The target is a DUF982 domain-containing protein, and the sequence used here may be just one domain of it. Its binding site is largely helical, with exposed methionine and tryptophan side chains among polar and charged ones. The binder is a nanobody (VHH) of 126 residues.

Target sequence: MPNTAAKLEPVVSTLAFFPLASRRDMVRGAAVTLDRLQGNDATIYWRATCRQLGAELLDLGCPEDVMRGEIMNFQDAVQMELMWLHRNEEARG

Starting nanobody: EVQLVESGGGVVQPGGSLRLSCAASGFTLSSYNLYWYRQAAGIERELIASITSSDYTRYVDSVKGRFTISRDNSENTMYLQMNSLRAEDTGLYYCAKNDRPSGGSVPWGKNPKLVWGQGTLVTVSS

Predicted complex (target, then binder):
């Protein structure tokens, strides 16, 4: 077993999960996409996106209960991004 | 019946502090994204702070560093701690929540429905 730090694969980079909600690129990307879609298209996109991310987390070895929590937190972050994106356009009704 | 009730508003001098409370009934506050808005006379309601069900917080620049949103799930109450108050902070402060719990698979869209409290008045007098 090599003893050198040269054998260190960056454990953080190969095994690290950032919380999905902290992945600003993904949160903003989903929010921008939802912002451009309307009605049923937004619903289809959102359901597909969350299903895909959940499957990717499971493929990386994330336990199912942890994966569900990550998806919930991601959904909250995207919802929040949409609220702040439109804060100056807030409901005049 | 779902209700949000703000309290803690009052008259305070510039540089002073107030703590607003938003007591929730009819739902579990921890399951929702929550918001503080304010409305000065003649101006549209402004989103100033938010907290997710995961306690991620965000603030408008004008209050960042001075205001802190928090919640106490055991008390089913959200708070806004306001420090270093300025005359321009005068207004009616509302708490709000989304009409649906966070974490759903249905997107909220651009103008999600909010449930509002009736507001508490903050006056920063010179």
């Amino acid at each position: 077993m090599p003893n050198t730090a040269a054998k260190l694969e960056p454990v953080v980079s190969t095994l690290a999960f950032f919380p999905l909600a902290s992945r600003r690129d993904m949160v903003r990307g989903a929010a921008v996409t939802l912002d451009r879609l309307q009605g049923n298209d937004a619903t289809i996109y959102w359901r597909a996106t969350c299903r895909q991310l959940g499957a990717e987390l499971l493929d990386l070895g994330c336990p199912e209960d942890v994966m569900r929590g990550e998806i919930m937190n991601f959904q909250d972050a995207v919802q929040m991004e949409l609220m702040w994106l439109h804060r100056n356009e807030e409901a005049r009704g | 019946e779902v209700q949000l009730v703000e309290s803690g508003g009052g008259v305070v001098q510039p540089g002073g502090s107030l703590r607003l409370s938003c007591a929730a009934s009819g739902f579990t506050l921890s399951s929702y994204n929550l918001y503080w808005y304010r409305q000065a006379a003649g101006i549209e309601r402004e989103l100033i702070a938010s907290i997710t069900s995961s306690d991620y917080t965000r603030y408008v620049d004008s209050v960042k560093g001075r205001f802190t949103i928090s919640r106490d799930n055991s008390e089913n109450t959200m708070y806004l701690q306001m420090n270093s108050l300025r005359a321009e902070d005068t207004g009616l402060y509302y708490c709000a929540k989304n009409d649906r719990p966070s974490g759903g698979s249905v997107p909220w869209g651009k103008n999600p429905k909010l449930v509002w409290g009736q507001g508490t008045l903050v006056t920063v007098s010179s």

Numbering runs sequentially along each chain and follows no antibody scheme. At the start, the nanobody's CDR1 and CDR2 loops and nearby framework gather around target M80, M83 and W84, while CDR3 reaches across to target D35 and T43. All structures and effects on binding described here are computed estimates, untested by experiment. Each variant is compared with the parent sequence, meaning the best design so far.

## Charge reversal at 113

What does K113E do in CDR3? Predicted affinity is essentially unchanged, and the parent sequence stays. The lysine has no steady partner and the glutamate only grazes target G93, so the charge seems to matter little here.

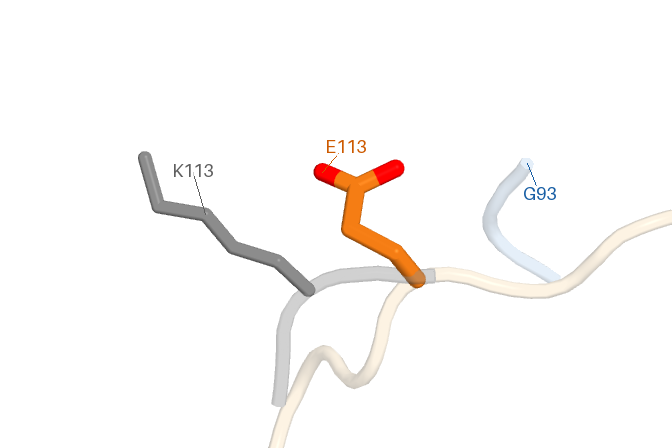
K113E is shown near target G93, with the old side chain gray, the new one orange and the target blue. The close-ups each come from a single predicted structure, whose polar contacts are dashed; the description keeps to bonds found in a majority of the models.

## Tyrosine at 104

How does G104Y fare in CDR3? It ranks about the same and is not kept. The glycine's backbone hydrogen bond to target Q75 disappears and the tyrosine finds no lasting contact, which suggests that this bond is dispensable in the starting design.

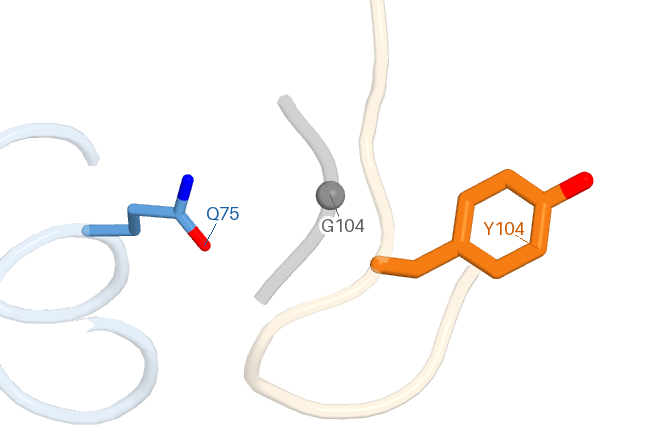
G104Y is shown with target Q75.

## Methyl groups at 105 and 109

What if S105T/G109A slightly enlarges two CDR3 residues? The ranking holds steady, and the pair is set aside. Position 105 still has no regular partner, the alanine just brushes target Q79, and binder S102 loses its hydrogen bond to target D76 at no evident net cost.

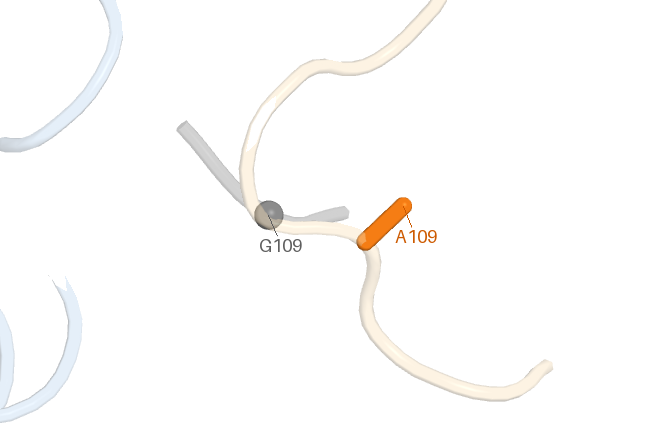
G109A is shown with the old binder laid onto the new pose.

## Leucine at 50

What follows from S50L in CDR2? Predicted affinity decreases, so serine stays. S50 lies against target M80 and W84 and hydrogen-bonds to W84. Leucine is bulkier and lacks the hydroxyl, either of which could explain the loss, but the variant cannot be placed reliably on the target.

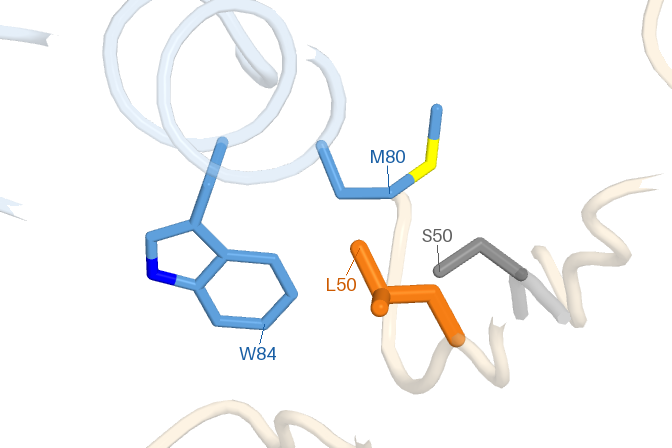
S50L is shown with target M80 and W84.

## Glycine at 55

How does D55G affect the design? It ranks higher and becomes the parent sequence. Neither residue at this CDR2 position holds a target contact, although binder S102 now rests against target D76. Removing a negative charge or freeing the backbone may help, but the contacts do not establish the cause.

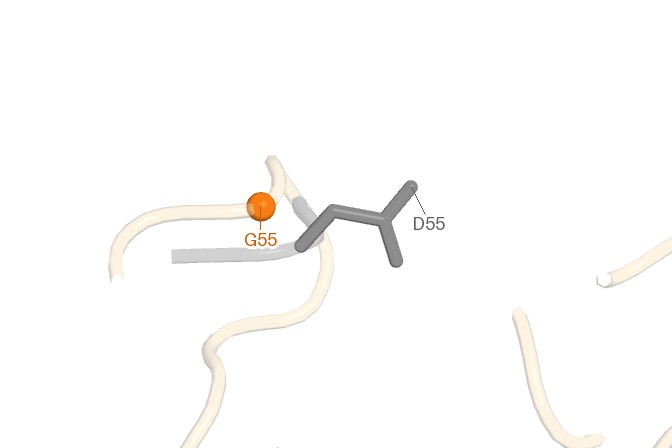
D55G is shown with no target residue near enough to draw.

## Methionine at 107

What happens with P107M in CDR3? By the model, the variant is less likely to bind, and it is dropped. Proline sits against target A42 and T43, whereas methionine merely skims target Q79. Binder N33 also loses its packing and hydrogen bond with target D76. The compact ring probably fits this spot better than a long, flexible chain.

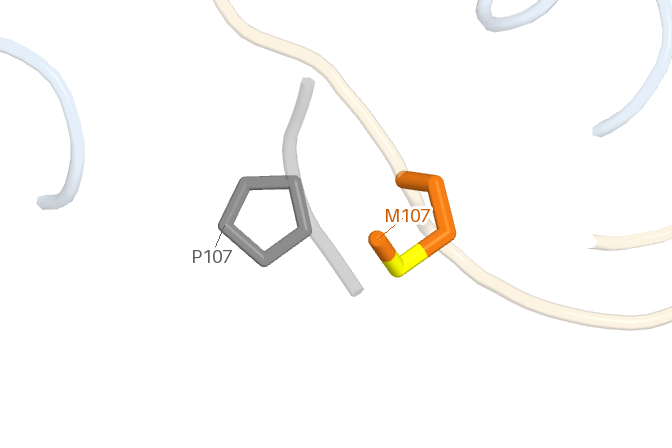
P107M is shown with the old binder superimposed on the new pose.

## Serine at 52

Does T52S in CDR2 make a difference? Predicted affinity hardly moves, and threonine is retained. Both residues lie against target M80, so the extra methyl group appears unnecessary for that contact. Binder S54 stops packing against target N73, with little apparent effect.

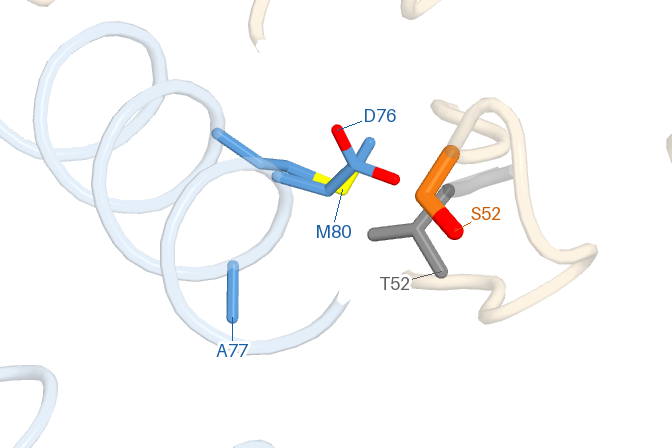
T52S is shown with target D76, A77 and M80.

## Threonine at 107

Where does P107T leave the design? It ranks lower, and proline remains. Threonine keeps no steady contact in place of those with target A42 and T43. Binder V106 gains packing against target Q75, but binder N33 and K110 lose theirs against target D76 and D35, respectively. A similar size is apparently not enough to stand in for proline.

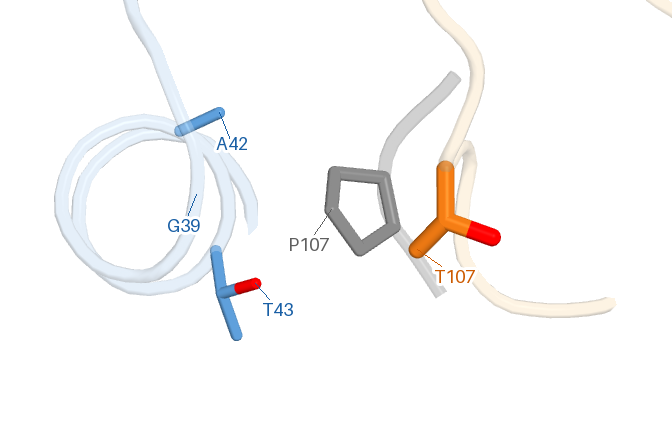
P107T is shown with target G39, A42 and T43.

## Arginine at 35

What is the effect of Y35R in CDR1? Predicted affinity decreases, and the replacement is discarded. Tyrosine spans target M80 and M83, while arginine keeps M83 and forms a salt bridge with target E90. Among other changes, binder P112 loses its packing against target M83. An aromatic ring likely suits these methionines in a way the new charge pair cannot make up for.

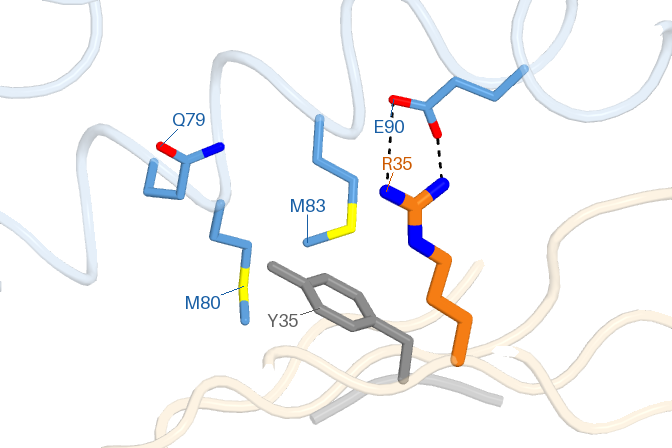
Y35R is shown with target Q79, M80, M83 and E90.

## Aspartate at 50

How does S50D compare with the parent sequence? It ranks far lower and is not kept. No dependable pose emerges to show what replaces serine's contacts with target M80 and W84. Aspartate is somewhat larger, and burying its charge against those hydrophobic side chains would plausibly be costly.

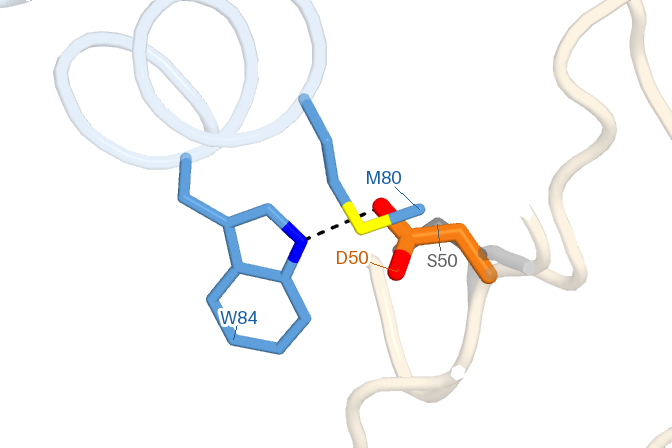
S50D is shown with target M80 and W84.

## Arginine at 35, phenylalanine at 56

What comes of combining Y35R/Y56F? The model makes this variant less likely to bind, so neither replacement stays. In CDR2, Y56 scarcely reaches target R24, while F56 settles against target A21, N73 and D76 in a shifted pose. Binder S54 gains hydrogen bonding to target D76 and binder R58 reaches target M80, but binder positions 33 and 35 both lose M80. Since Y35R also ranks lower alone, the loss cannot be pinned on Y56F.

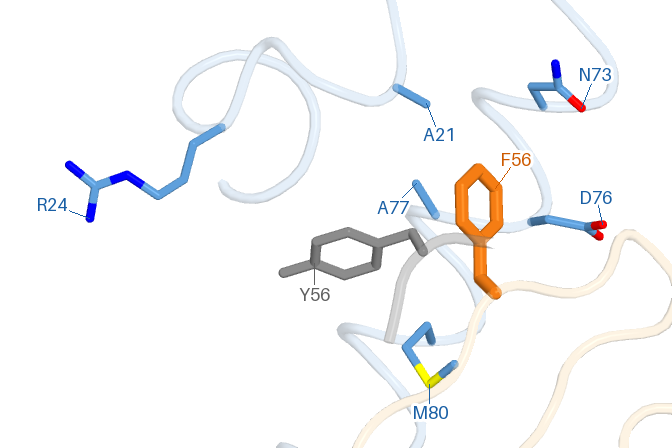
Y56F is shown with target residues including A21, R24, N73 and D76.

## Arginine at 50

What does S50R bring? Predicted affinity decreases sharply, and the parent sequence stands. The pose is too uncertain to read new contacts from. Arginine can stack on tryptophan, but the space serine fills beside target M80 and W84 is probably too tight for it.

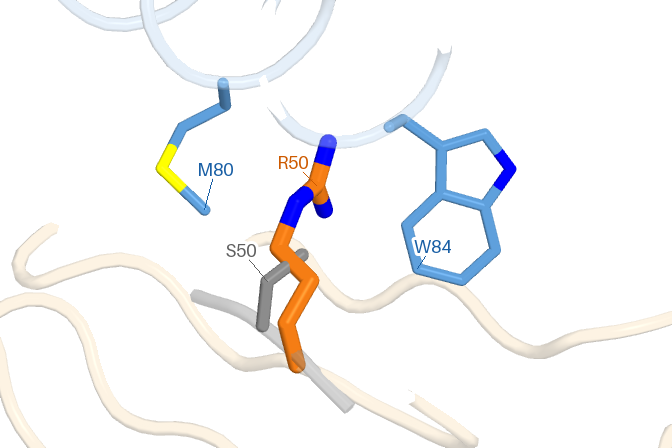
S50R is shown with target M80 and W84.

## Tyrosine at 50, serine at 107

How does S50Y/P107S perform? It ranks much lower and is dropped. Tyrosine still lies against target M80 and W84 but lacks serine's hydrogen bond, and binder T52 loses its contact with M80. S107 gives up target A42 and T43 for a glancing touch on Q79. Both changes could contribute, and this variant does not separate them.

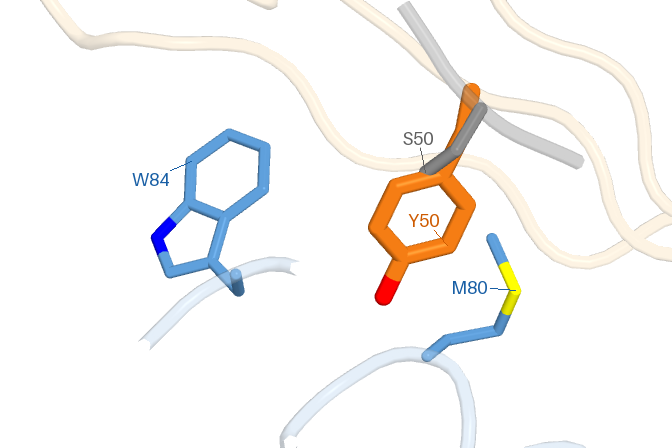
S50Y is shown with target M80 and W84.

## Threonine at 100, glutamine at 108

What results from R100T/W108Q in CDR3? Predicted affinity stays about level, and the pair is not adopted. Position 100 loses only a faint contact with target Q79, while position 108 trades packing against Q79 for a backbone hydrogen bond to it. Binder V106 and P107 gain contacts with target T43 and V78, perhaps offsetting packing lost by binder S54 and K110.

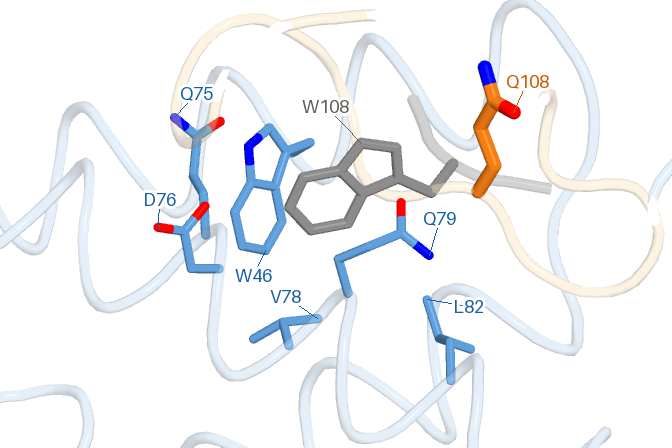
W108Q is shown with target residues including W46, Q75, V78 and Q79.

## Glutamates at 99 and 108

Does D99E/W108E alter the outlook? By the model, binding is about as likely as before, and the parent sequence is unchanged. Position 99 has no steady partner either way. E108 makes a backbone hydrogen bond to target Q79 in place of tryptophan's packing, again suggesting that the large ring is not essential.

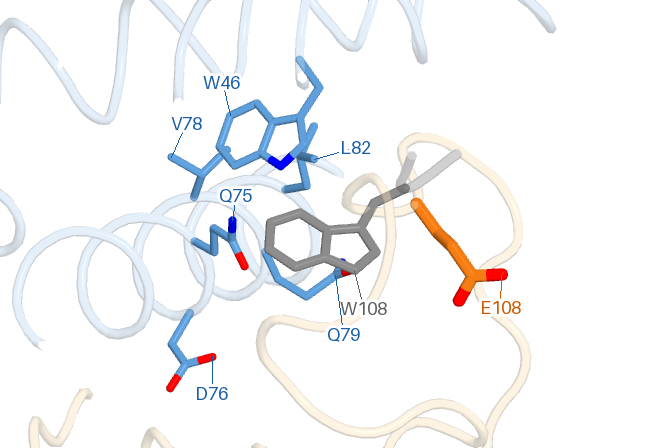
W108E is shown with target residues including W46, Q75, V78 and Q79.

## Proline at 108

What does W108P do? Predicted affinity increases greatly, and this variant becomes the parent sequence. Where tryptophan leans only on target Q79, proline nestles among target L34, W46, Q75, V78 and Q79. Binder R100 gains a salt bridge with target D76 as binder S102 lets go of it, and binder P101 and G109 gain backbone hydrogen bonds to target Q75 and Q79. The small, nonpolar ring probably fits this hollow while stiffening CDR3 in a favorable shape.

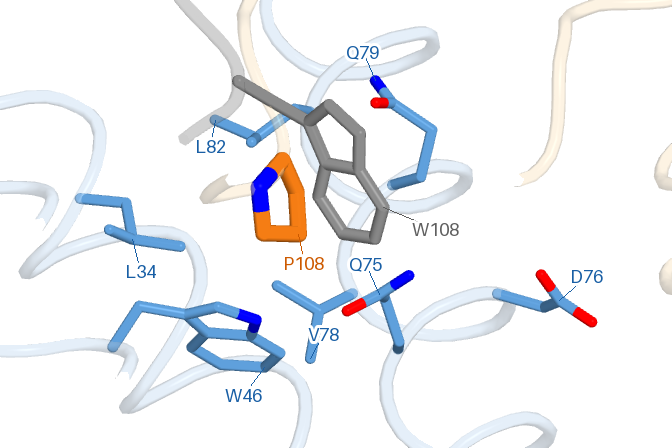
W108P is shown with target residues including L34, W46, Q75, V78 and Q79.

## Isoleucine at 109, glutamate at 113

How does G109I/K113E fare? It ranks higher, and both replacements enter the parent sequence. I109 keeps the backbone hydrogen bond to target Q79, and E113 lightly touches target R92 and G93 where lysine had no steady contact. Binder framework residues Y37 and W116 now meet target A91 and G93, which may explain the gain. K113E alone changed little in the starting design, but neither replacement is isolated in this background, so the credit belongs to the pair.

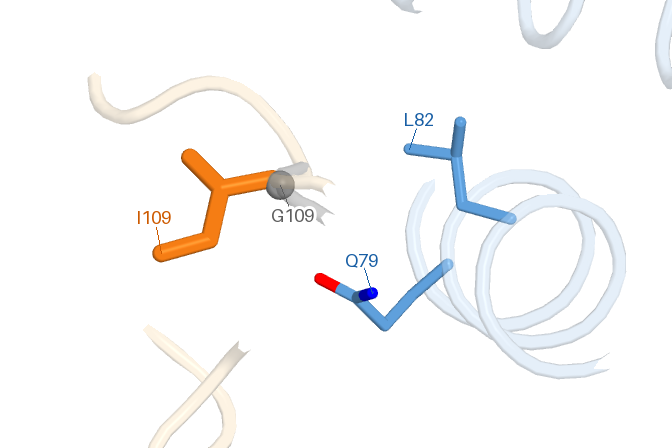
G109I is shown with target Q79 and L82.

## Serine at 112

What happens when CDR3 carries P112S? The variant is far less likely to bind, by the model, and is discarded. Proline presses against target M83, whereas serine only brushes Q79 and M83. Binder Y37 and Y56 also lose their packing against target A21 and A91, Y37 from A91 and Y56 from A21. Proline may supply both a hydrophobic contact and a backbone restraint that seats the nanobody.

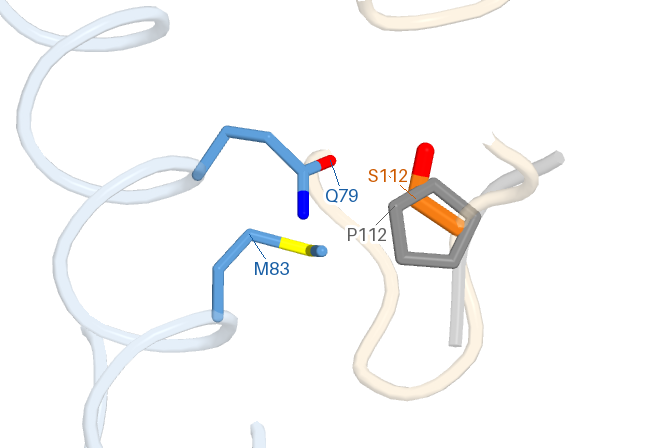
P112S is shown with target Q79 and M83.

## Tryptophan at 107

What is the result of P107W? Predicted affinity decreases steeply, and proline stays. In this parent sequence, P107 contacts target A42, T43 and W46. Tryptophan keeps T43 and W46 but loses A42, while binder Y37 and Y56 come away from target A91 and S22. As with methionine and threonine, losing proline's shape and rigidity seems to disturb the wider fit.

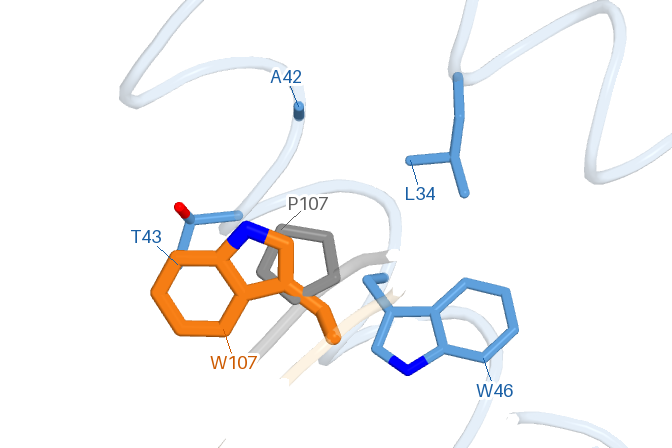
P107W is shown with target L34, A42, T43 and W46.

## What does this target want from a binder?

The best design carries D55G/W108P/G109I/K113E. It ranks far higher than the starting nanobody, and its interface is predicted with confidence.

Final nanobody: EVQLVESGGGVVQPGGSLRLSCAASGFTLSSYNLYWYRQAAGIERELIASITSSGYTRYVDSVKGRFTISRDNSENTMYLQMNSLRAEDTGLYYCAKNDRPSGGSVPPIKNPELVWGQGTLVTVSS

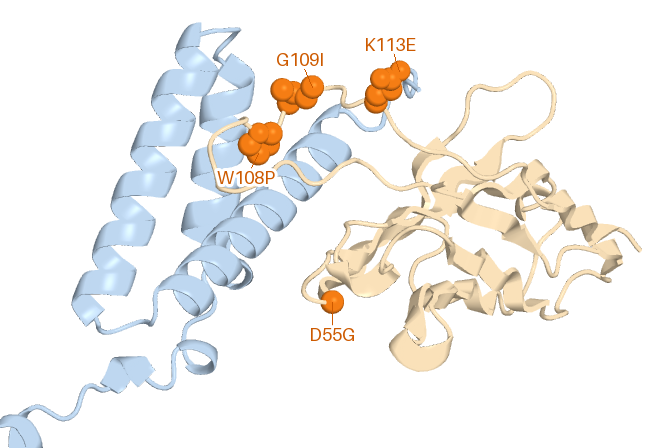
The whole final complex is shown with the target pale blue, the binder pale orange and the side chains that differ from the start as orange spheres.

The predictions favor close packing over target M80, M83 and W84. On the binder, that means a small, hydrogen-bonding serine at 50, an aromatic tyrosine at 35 and proline at 112, with threonine or serine at 52. Binder L47, V60 and L114 add hydrophobic contacts. They also favor compact, rigid prolines at binder 107, against target A42, T43 and W46, and at 108, among target L34, W46 and V78.

Around these patches, binder R58 and R100 and K110 form modeled salt bridges with target E81, D76 and D35, respectively, and CDR3 makes backbone hydrogen bonds to target Q75 and Q79. Glycine at binder 55 and the I109/E113 pair are favored too, for less certain reasons.

The predictions argue against larger or charged side chains at binder 50, arginine at 35, and giving up proline at 107 or 112. On this surface, a close fit appears to count for more than added bulk or a new charge pair.